Researcher: The binder covers a patch of strands and loops on a bacterial lipoyl-binding domain-containing protein, where exposed methionines and isoleucines lie beside charged side chains.

The target is: MPEEIKAHITGVVFQITAQPGDAVKAGDPVIVLESMKMEIPVEAPRAGSVREIRVQAGQTVQEGDTVAVLD

The starting antibody Fv is: VH: QVQLVQSGAEVKKPGASVKLSCKASGFNFRKSIMSWVRQAPGQGLEWMGEIDPKYDETNYAQKFQGRVTITADTSTSTAYMELSSLRSEDTAVYYCARSSVVVRFRGTGKSFTVLASWGQGTLVTVSS VL: DIQMTQSPSSLSASVGDKVTITCHASQGVSFAVAWYQQKPGKAPKPLIYAMFILMSGVPSRFSGGGSGADYTLTISSLQPEDFATYYCQQHYDDTYTFGQGTKVEIK

Backbone model:
């Protein structure tokens, strides 16, 4: 069942570390956010395949925004 | 789901060694740093050291340097901690823990983590 | 090693109270601070990392603050399940150093 991966903080997308089709496990980073001079990973909550990435590097996101979808 | 399941309680005499195990599941063991933390009765938490299983690299707290050995077997996703020359003050609950959420400081290359997942603990009692 | 000193060592509070626990590092630790909750007989449970970020599933009544060498954990409205011992922890210098703990007891 697909699961939305959401930004857990407000920040700027620093890096996208996973691509559609990638297999991930719990704890693998999907994107990295920048806040307060820290690069903070948004991690996969479980094993699965990345369906899509909904953000681009440089984009500002708010806490709760969906950044990726996991199958 | 992330799980860390530790070996059972041990009773040891002073001067002996103990080797504890921590079987991991639900995450990429090879990509995760594993720590050991102990807690003597009625006391606080004390970090003993860690291992990066990918590179077989360890980092030990100064207090335990020379007495602790942490190892990992990536084929079984199991971390081990051996403590030698046991004394009564080594009586404690020993936890394994998985570091997660590696935060990197911009511009410096430094990073830090949190001990995100913990095993159930193993009581080691050292008595004559 | 960086030392972490918590204050107070213990406190008594009622359900609904606002509780603040402080942690002083022997040097600046640049937000490399986490907070843990521990109940008797259980492993510690992480609550907050990077000074302010809640772990998944942690209620929003928990919050963190601070900078440099001084950090706080705040529980905005204490609930019955929050009576526990709380530890701060730094990971700035490639080691983990925990504070001595703060026991929060029911009044």
């Amino acid at each position: 069942m697909p699961e939305e991966i959401k930004a857990h903080i407000t920040g700027v997308v620093f890096q996208i570390t996973a691509q559609p089709g990638d297999a991930v496990k719990a704890g693998d980073p999907v994107i990295v956010l920048e806040s307060m001079k820290m690069e903070i990973p948004v991690e996969a909550p479980r094993a699965g395949s990345v369906r899509e990435i909904r953000v681009q590097a440089g984009q500002t996101v708010q806490e709760g925004d969906t950044v990726a979808v996991l199958d | 789901q992330v799980q860390l399941v530790q070996s059972g309680a041990e009773v040891k005499k002073p001067g002996a060694s103990v080797k504890l195990s921590c079987k991991a599941s639900g995450f990429n063991f090879r990509k995760s740093i594993m720590s050991w933390v102990r807690q003597a009765p009625g006391q606080g938490l004390e970090w003993m050291g860690e291992i990066d299983p990918k590179y077989d690299e360890t980092n030990y707290a100064q207090k335990f340097q020379g007495r602790v050995t942490i190892t990992a077997d990536t084929s079984t996703s199991t971390a081990y901690m051996e403590l030698s020359s046991l004394r009564s003050e080594d009586t404690a609950v020993y936890y394994c823990a998985r570091s997660s959420v590696v935060v990197r400081f911009r511009g410096t290359g430094k990073s830090f983590t949190v001990l995100a997942s913990w095993g159930q603990g193993t009581l080691v009692t050292v008595s004559s | 090693d960086i030392q972490m000193t918590q204050s107070p060592s213990s406190l008594s509070a009622s359900v609904g109270d606002k509780v603040t626990i402080t942690c002083h590092a022997s040097q600046g630790v640049s937000f490399a601070v986490a907070w843990y909750q521990q109940k008797p007989g259980k492993a510690p449970k992480p609550l907050i990392y990077a000074m302010f970020i809640l772990m998944s599933g942690v209620p929003s009544r928990f919050s963190g603050g601070g900078s440099g060498a001084d950090y706080t954990l705040t529980i905005s409205s204490l609930q019955p399940e929050d009576f526990a011992t709380y530890y701060c922890q730094q990971h700035y210098d490639d080691t983990y150093t925990f504070g001595q703990g703060t026991k929060v007891e029911i009044k």

Modeller: Heavy CDR3 runs along target K37 to E43, while light CDR1 and CDR2 cover I9, M36, M38 and I40. Numbering is sequential along each chain, and residues not marked heavy or light are the target's. Every structure, gain, loss and tie here is computed, not measured.

Researcher: Does heavy S100G + R104L + F112W reduce the predicted affinity?

Modeller: Yes, it reduces it. Heavy G100 lacks serine's hydrogen bond to E43, and heavy W112 loses phenylalanine's contact with M38. Heavy L104 keeps the backbone hydrogen bond to E39. This mutant cannot show which replacement is responsible.

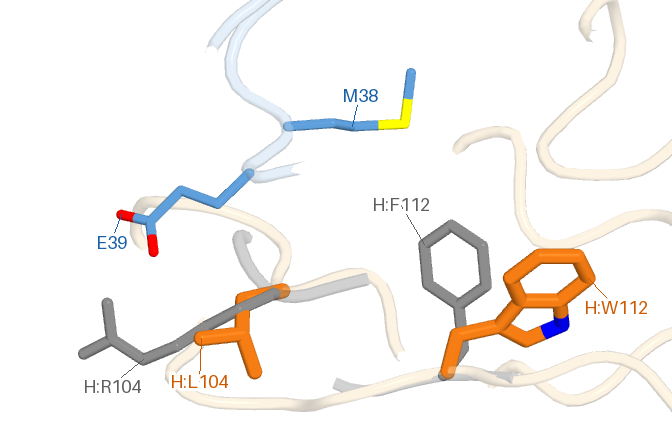
Heavy R104L + F112W near target M38 and E39, with old side chains gray, new ones orange and target residues blue. Dashes in these pictures mark polar contacts in a single prediction; the discussion ignores those that don't recur across predictions.

Researcher: Does light A50G make the binder stick better in the model?

Modeller: No, predicted binding stays roughly where it was. The alanine's methyl contact with M38 disappears, but light F52 now reaches that methionine and may compensate. We keep the starting sequence as the working design.

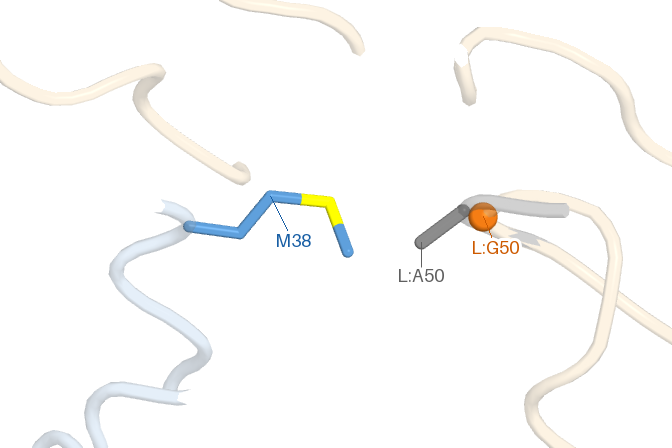
Light A50G beside target M38.

Researcher: Tell me if heavy G26Y + F27W + light A50N compromises modelled binding.

Modeller: Yes, severely, and no reliable bound arrangement emerges. The original heavy residues only skim the K25 and A26 loop, while light A50 touches M38. Added bulk at the rim or a polar amide beside methionine could be responsible.

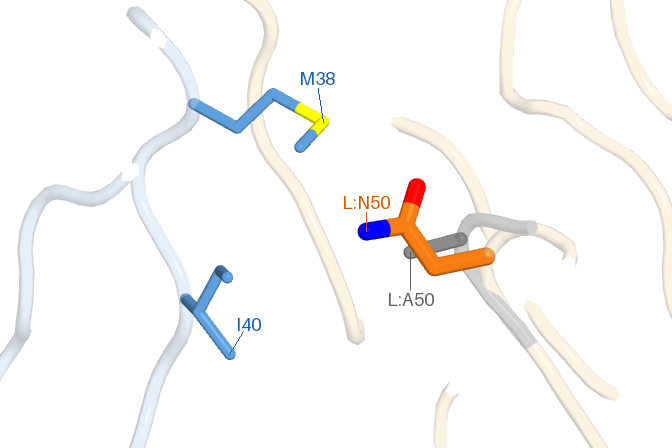
Light A50N near target M38 and I40.

Researcher: Would light I53G be expected to lose grip?

Modeller: Yes, its predicted grip loosens greatly, and its placement becomes uncertain. Light I53 lies against I9 and I40. Glycine removes that hydrocarbon and frees the backbone, so this spot probably needs a nonpolar side chain.

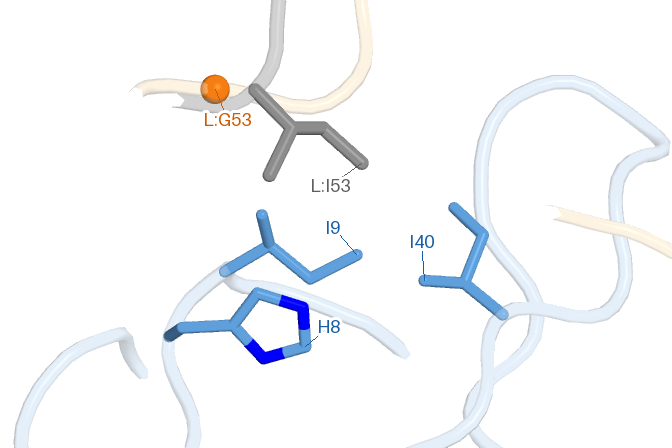
Light I53G laid onto the earlier design's pose, with target H8, I9 and I40.

Researcher: Does heavy S100A lower the computed affinity?

Modeller: No, it leaves it about as is. Alanine cannot hydrogen-bond to E43 and only grazes it, which suggests the serine's bond contributes little. The working design is unchanged.

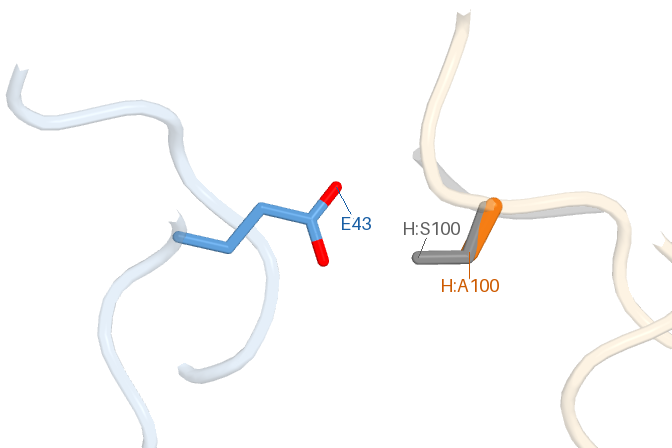
Heavy S100A beside target E43.

Researcher: Is heavy V103F predicted to stick better?

Modeller: No, it makes predicted binding much worse. Valine fits against M38 and I40, whereas phenylalanine holds only M38. Light F52 gains M38, but heavy F112 loses it, and heavy V101 loses both P41 and its backbone bond to E43. The ring seems too large and may push the loop out of place.

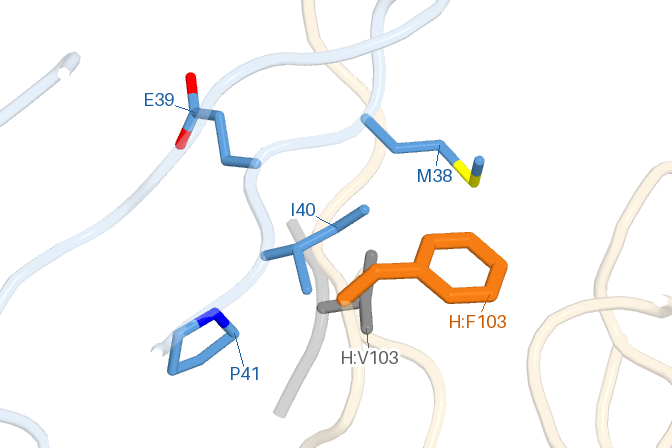
Heavy V103F among target M38, E39, I40 and P41.

Researcher: Tell me if light F31G compromises binding in the prediction.

Modeller: Yes, modelled binding is compromised. This CDR1 ring rests against M36 and M38, and glycine makes no lasting contact. Aromatic faces pair well with methionine's flexible, sulfur-containing side chain, so losing that cover is the likely cost.

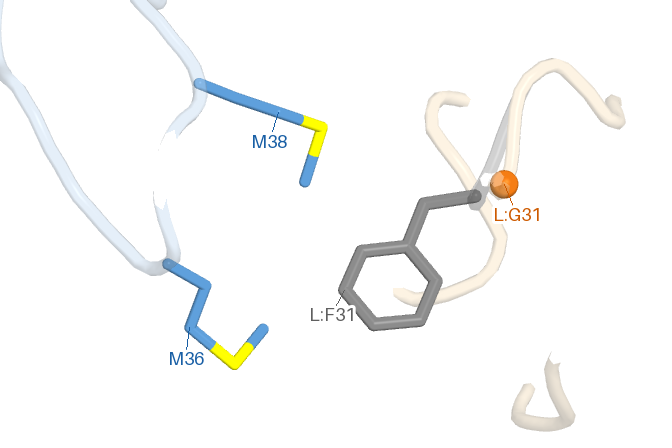
Light F31G beside target M36 and M38.

Researcher: Would heavy R98D + F105W + light Y49R lose grip in the model?

Modeller: Yes, its predicted grip loosens sharply, leaving no trustworthy complex. Before the change, heavy R98 brushes G27, heavy F105 touches M38, and framework residue light Y49 hydrogen-bonds to H8. A charge reversal, a larger ring and a new charge arrive together, so I cannot single one out.

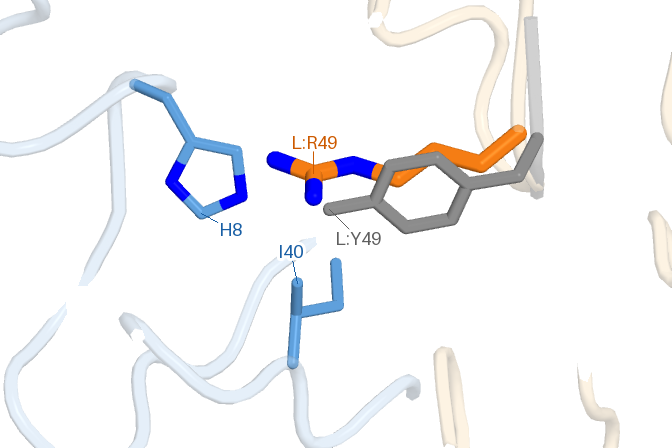
Light Y49R laid onto the earlier design's pose, with target H8 and I40.

Researcher: Does heavy F27Y + R98Y + light Y49N reduce the expected affinity?

Modeller: Yes, by a large margin, again without a dependable pose. Heavy F27 and R98 only skirt K25 to G27, and the shorter asparagine may not reach H8 as light Y49 does. This mutant and the previous one both replace heavy R98 and light Y49, which casts suspicion on those positions without isolating either.

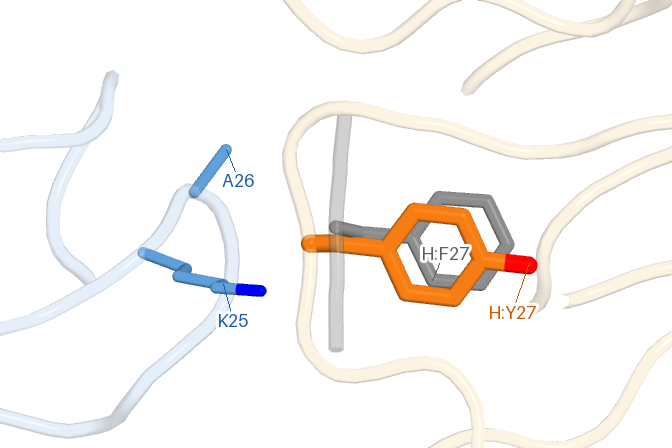
Heavy F27Y near target K25 and A26.

Researcher: Does heavy S100G alone make the modelled binder stick better?

Modeller: Yes, it improves predicted binding and becomes the working design. The serine's bond to E43 goes, and heavy V101 trades its backbone bond to E43 for close packing there. Since alanine was neutral, glycine's backbone freedom may be what lets the loop settle. The first mutant's loss therefore probably involved its other replacements.

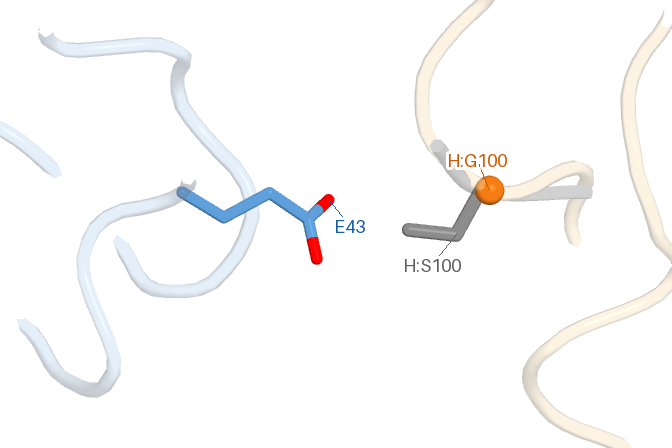
Heavy S100G beside target E43.

Researcher: Tell me if heavy R106S + F112W + light F52Y compromises computed binding.

Modeller: Yes, it does. Heavy S106 keeps the backbone bond to K37 and hydrogen-bonds to E39, but loses arginine's salt bridge with E34 and its contact with F14. Light Y52 holds both methionines but releases I9, while heavy W112 still meets M38. The lost salt bridge and lost nonpolar contacts are both plausible causes.

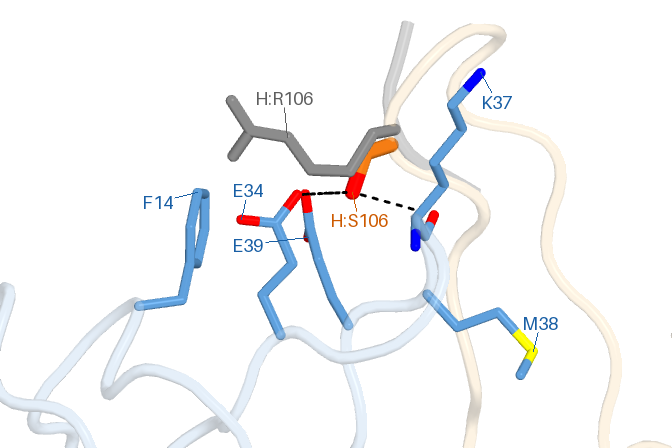
Heavy R106S with target F14, E34, K37, M38 and E39.

Researcher: Would light F52H be expected to lose grip?

Modeller: Yes, its predicted grip loosens. Phenylalanine spans I9, M36 and M38, but histidine keeps only M36, and a new contact between light Y49 and I40 does not make up for it. A smaller, polar ring apparently suits this greasy patch less well.

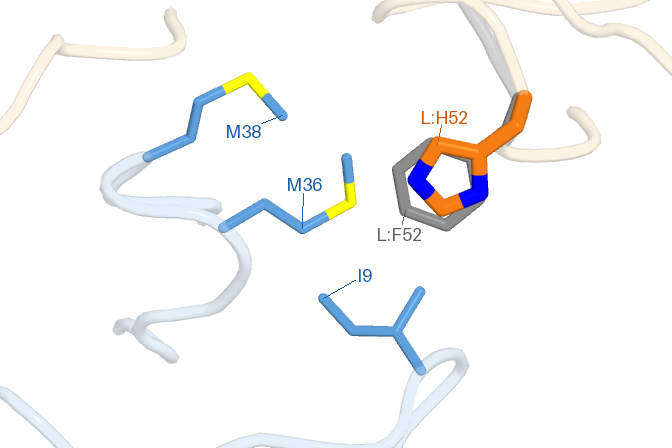
Light F52H near target I9, M36 and M38.

Researcher: Does heavy V101P reduce the modelled affinity?

Modeller: No, it raises it, and the replacement joins the working design. Proline sits against P41 and E43 just as valine does, so the contacts do not explain the gain. Its ring may hold the loop in a shape suited to the target.

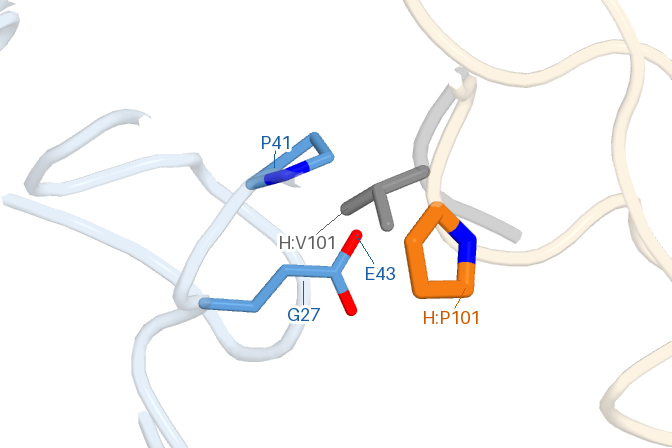
Heavy V101P near target G27, P41 and E43.

Researcher: Is heavy R104Y + G107D + light I53V predicted to stick better?

Modeller: Yes, it improves predicted binding, and all three are carried forward. Heavy Y104 retains the backbone bond and packing with E39, and heavy D107 adds a salt bridge to K37 where glycine had no stable contact. The shorter light V53 keeps I9 and yields I40 to light F52, while heavy F112 and light A50 leave M38. No replacement can claim the gain alone.

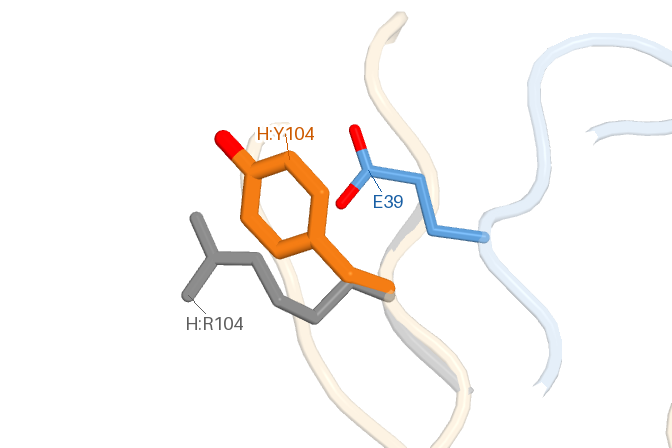
Heavy R104Y beside target E39.

Researcher: Tell me if heavy F105Y compromises predicted binding.

Modeller: No, it stays essentially intact. Tyrosine keeps M38 but lets go of K37, as does heavy D107. Light F52 leaves M38, heavy F112 and light A50 return to it, and light V53 reaches I40. These exchanges seem to balance, and the working design keeps phenylalanine.

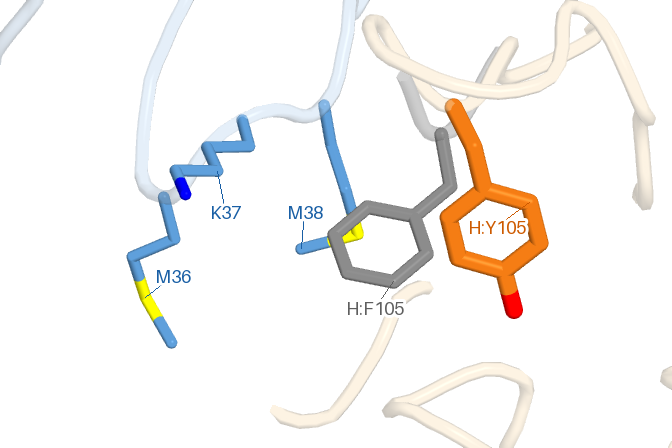
Heavy F105Y near target M36, K37 and M38.

Researcher: Would heavy G100P + R106P + light F52Y lose grip in the model?

Modeller: Yes, its predicted grip loosens greatly. Heavy P106 touches E39 but loses the E34 salt bridge and the backbone bond to K37, for which proline has no amide hydrogen to offer. Light Y52 hydrogen-bonds to S35 but gives up I9 and I40. Heavy P100 still only grazes E43 and may stiffen the loop unhelpfully, as heavy P101 shifts from E43 to P29. Any of these could contribute.

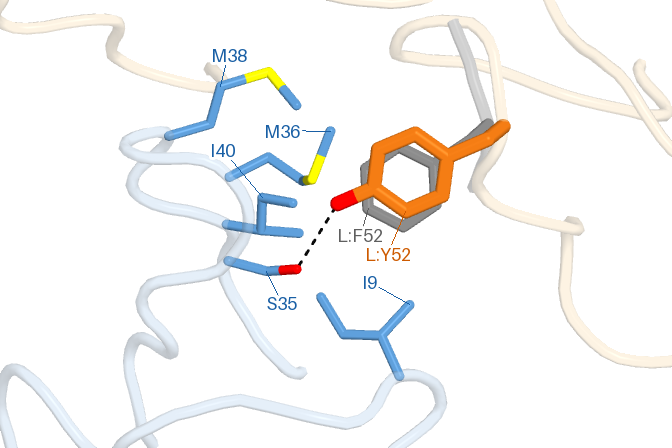
Light F52Y with target I9, S35, M36, M38 and I40.

Researcher: Does heavy G26N reduce the computed affinity?

Modeller: No, it leaves it much as is. Either residue only brushes A26 from the rim, so the amide seems to find no useful partner. Glycine stays.

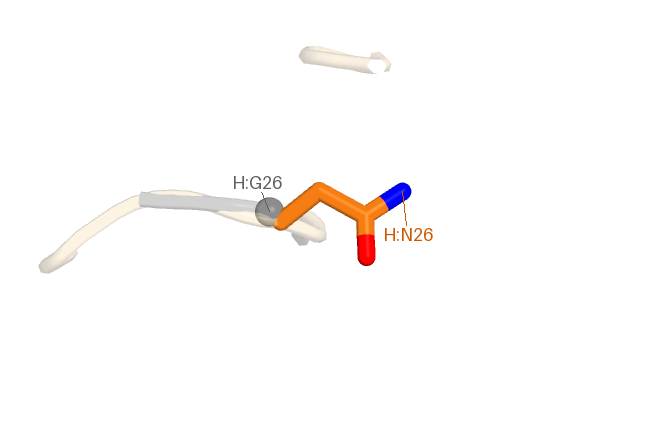
Heavy G26N, with no target residue close enough to be drawn.

Researcher: Does returning to arginine with heavy Y104R improve modelled binding?

Modeller: No, predicted binding stays roughly where it was, so tyrosine stays. Arginine keeps the backbone bond to E39 and adds a salt bridge there. Heavy F105 and D107 lose K37, while heavy F112 and light A50 regain M38. Tyrosine itself therefore seems unlikely to explain the earlier joint gain.

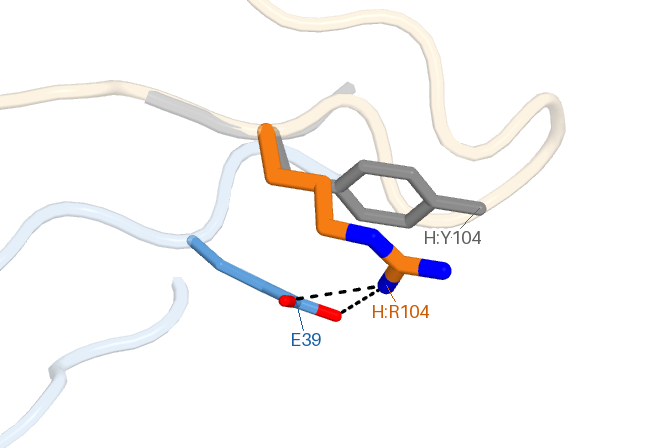
Heavy Y104R beside target E39.

Researcher: Which design comes out best overall?

Modeller: The one carrying heavy S100G + V101P + R104Y + G107D + light I53V. It is predicted to bind far better than the start, with a confidently modelled interface.

Its sequence is: VH: QVQLVQSGAEVKKPGASVKLSCKASGFNFRKSIMSWVRQAPGQGLEWMGEIDPKYDETNYAQKFQGRVTITADTSTSTAYMELSSLRSEDTAVYYCARSGPVVYFRDTGKSFTVLASWGQGTLVTVSS VL: DIQMTQSPSSLSASVGDKVTITCHASQGVSFAVAWYQQKPGKAPKPLIYAMFVLMSGVPSRFSGGGSGADYTLTISSLQPEDFATYYCQQHYDDTYTFGQGTKVEIK

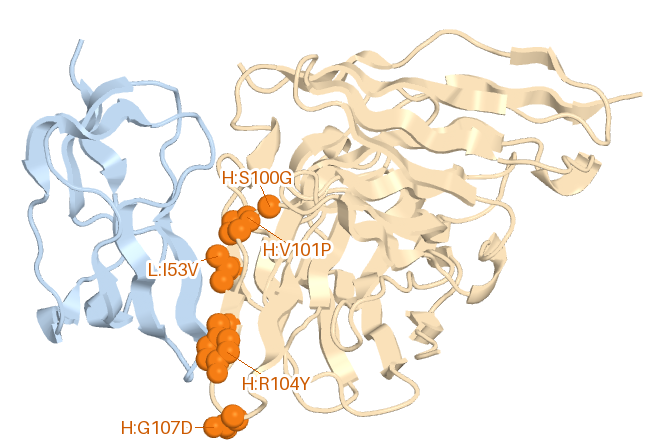
The whole final complex, with the target pale blue, the binder pale orange and side chains that differ from the start as orange spheres.

Researcher: What does this target want from a binder?

Modeller: The predictions favor close nonpolar cover over I9, M36, M38 and I40. That means phenylalanine at light 31 and 52, a branched aliphatic residue at light 53, compact valine at heavy 103, and phenylalanine or tyrosine at heavy 105.

They also favor heavy CDR3 pairing its backbone with K37 and E39, with glycine at heavy 100 and proline at heavy 101 near P41 and E43. Heavy 104 accepts tyrosine or arginine. Heavy R106, facing E34, and light Y49, facing H8, look worth keeping, though neither was replaced alone. Heavy D107 complements K37, but that salt bridge can disappear without a clear net cost.

The predictions argue against glycine at light 31 or 53, a bulky ring at heavy 103, histidine at light 52 and, less certainly, tyrosine at light 52 or proline at heavy 106. Here they favor fit and loop shape over simply adding polar bonds.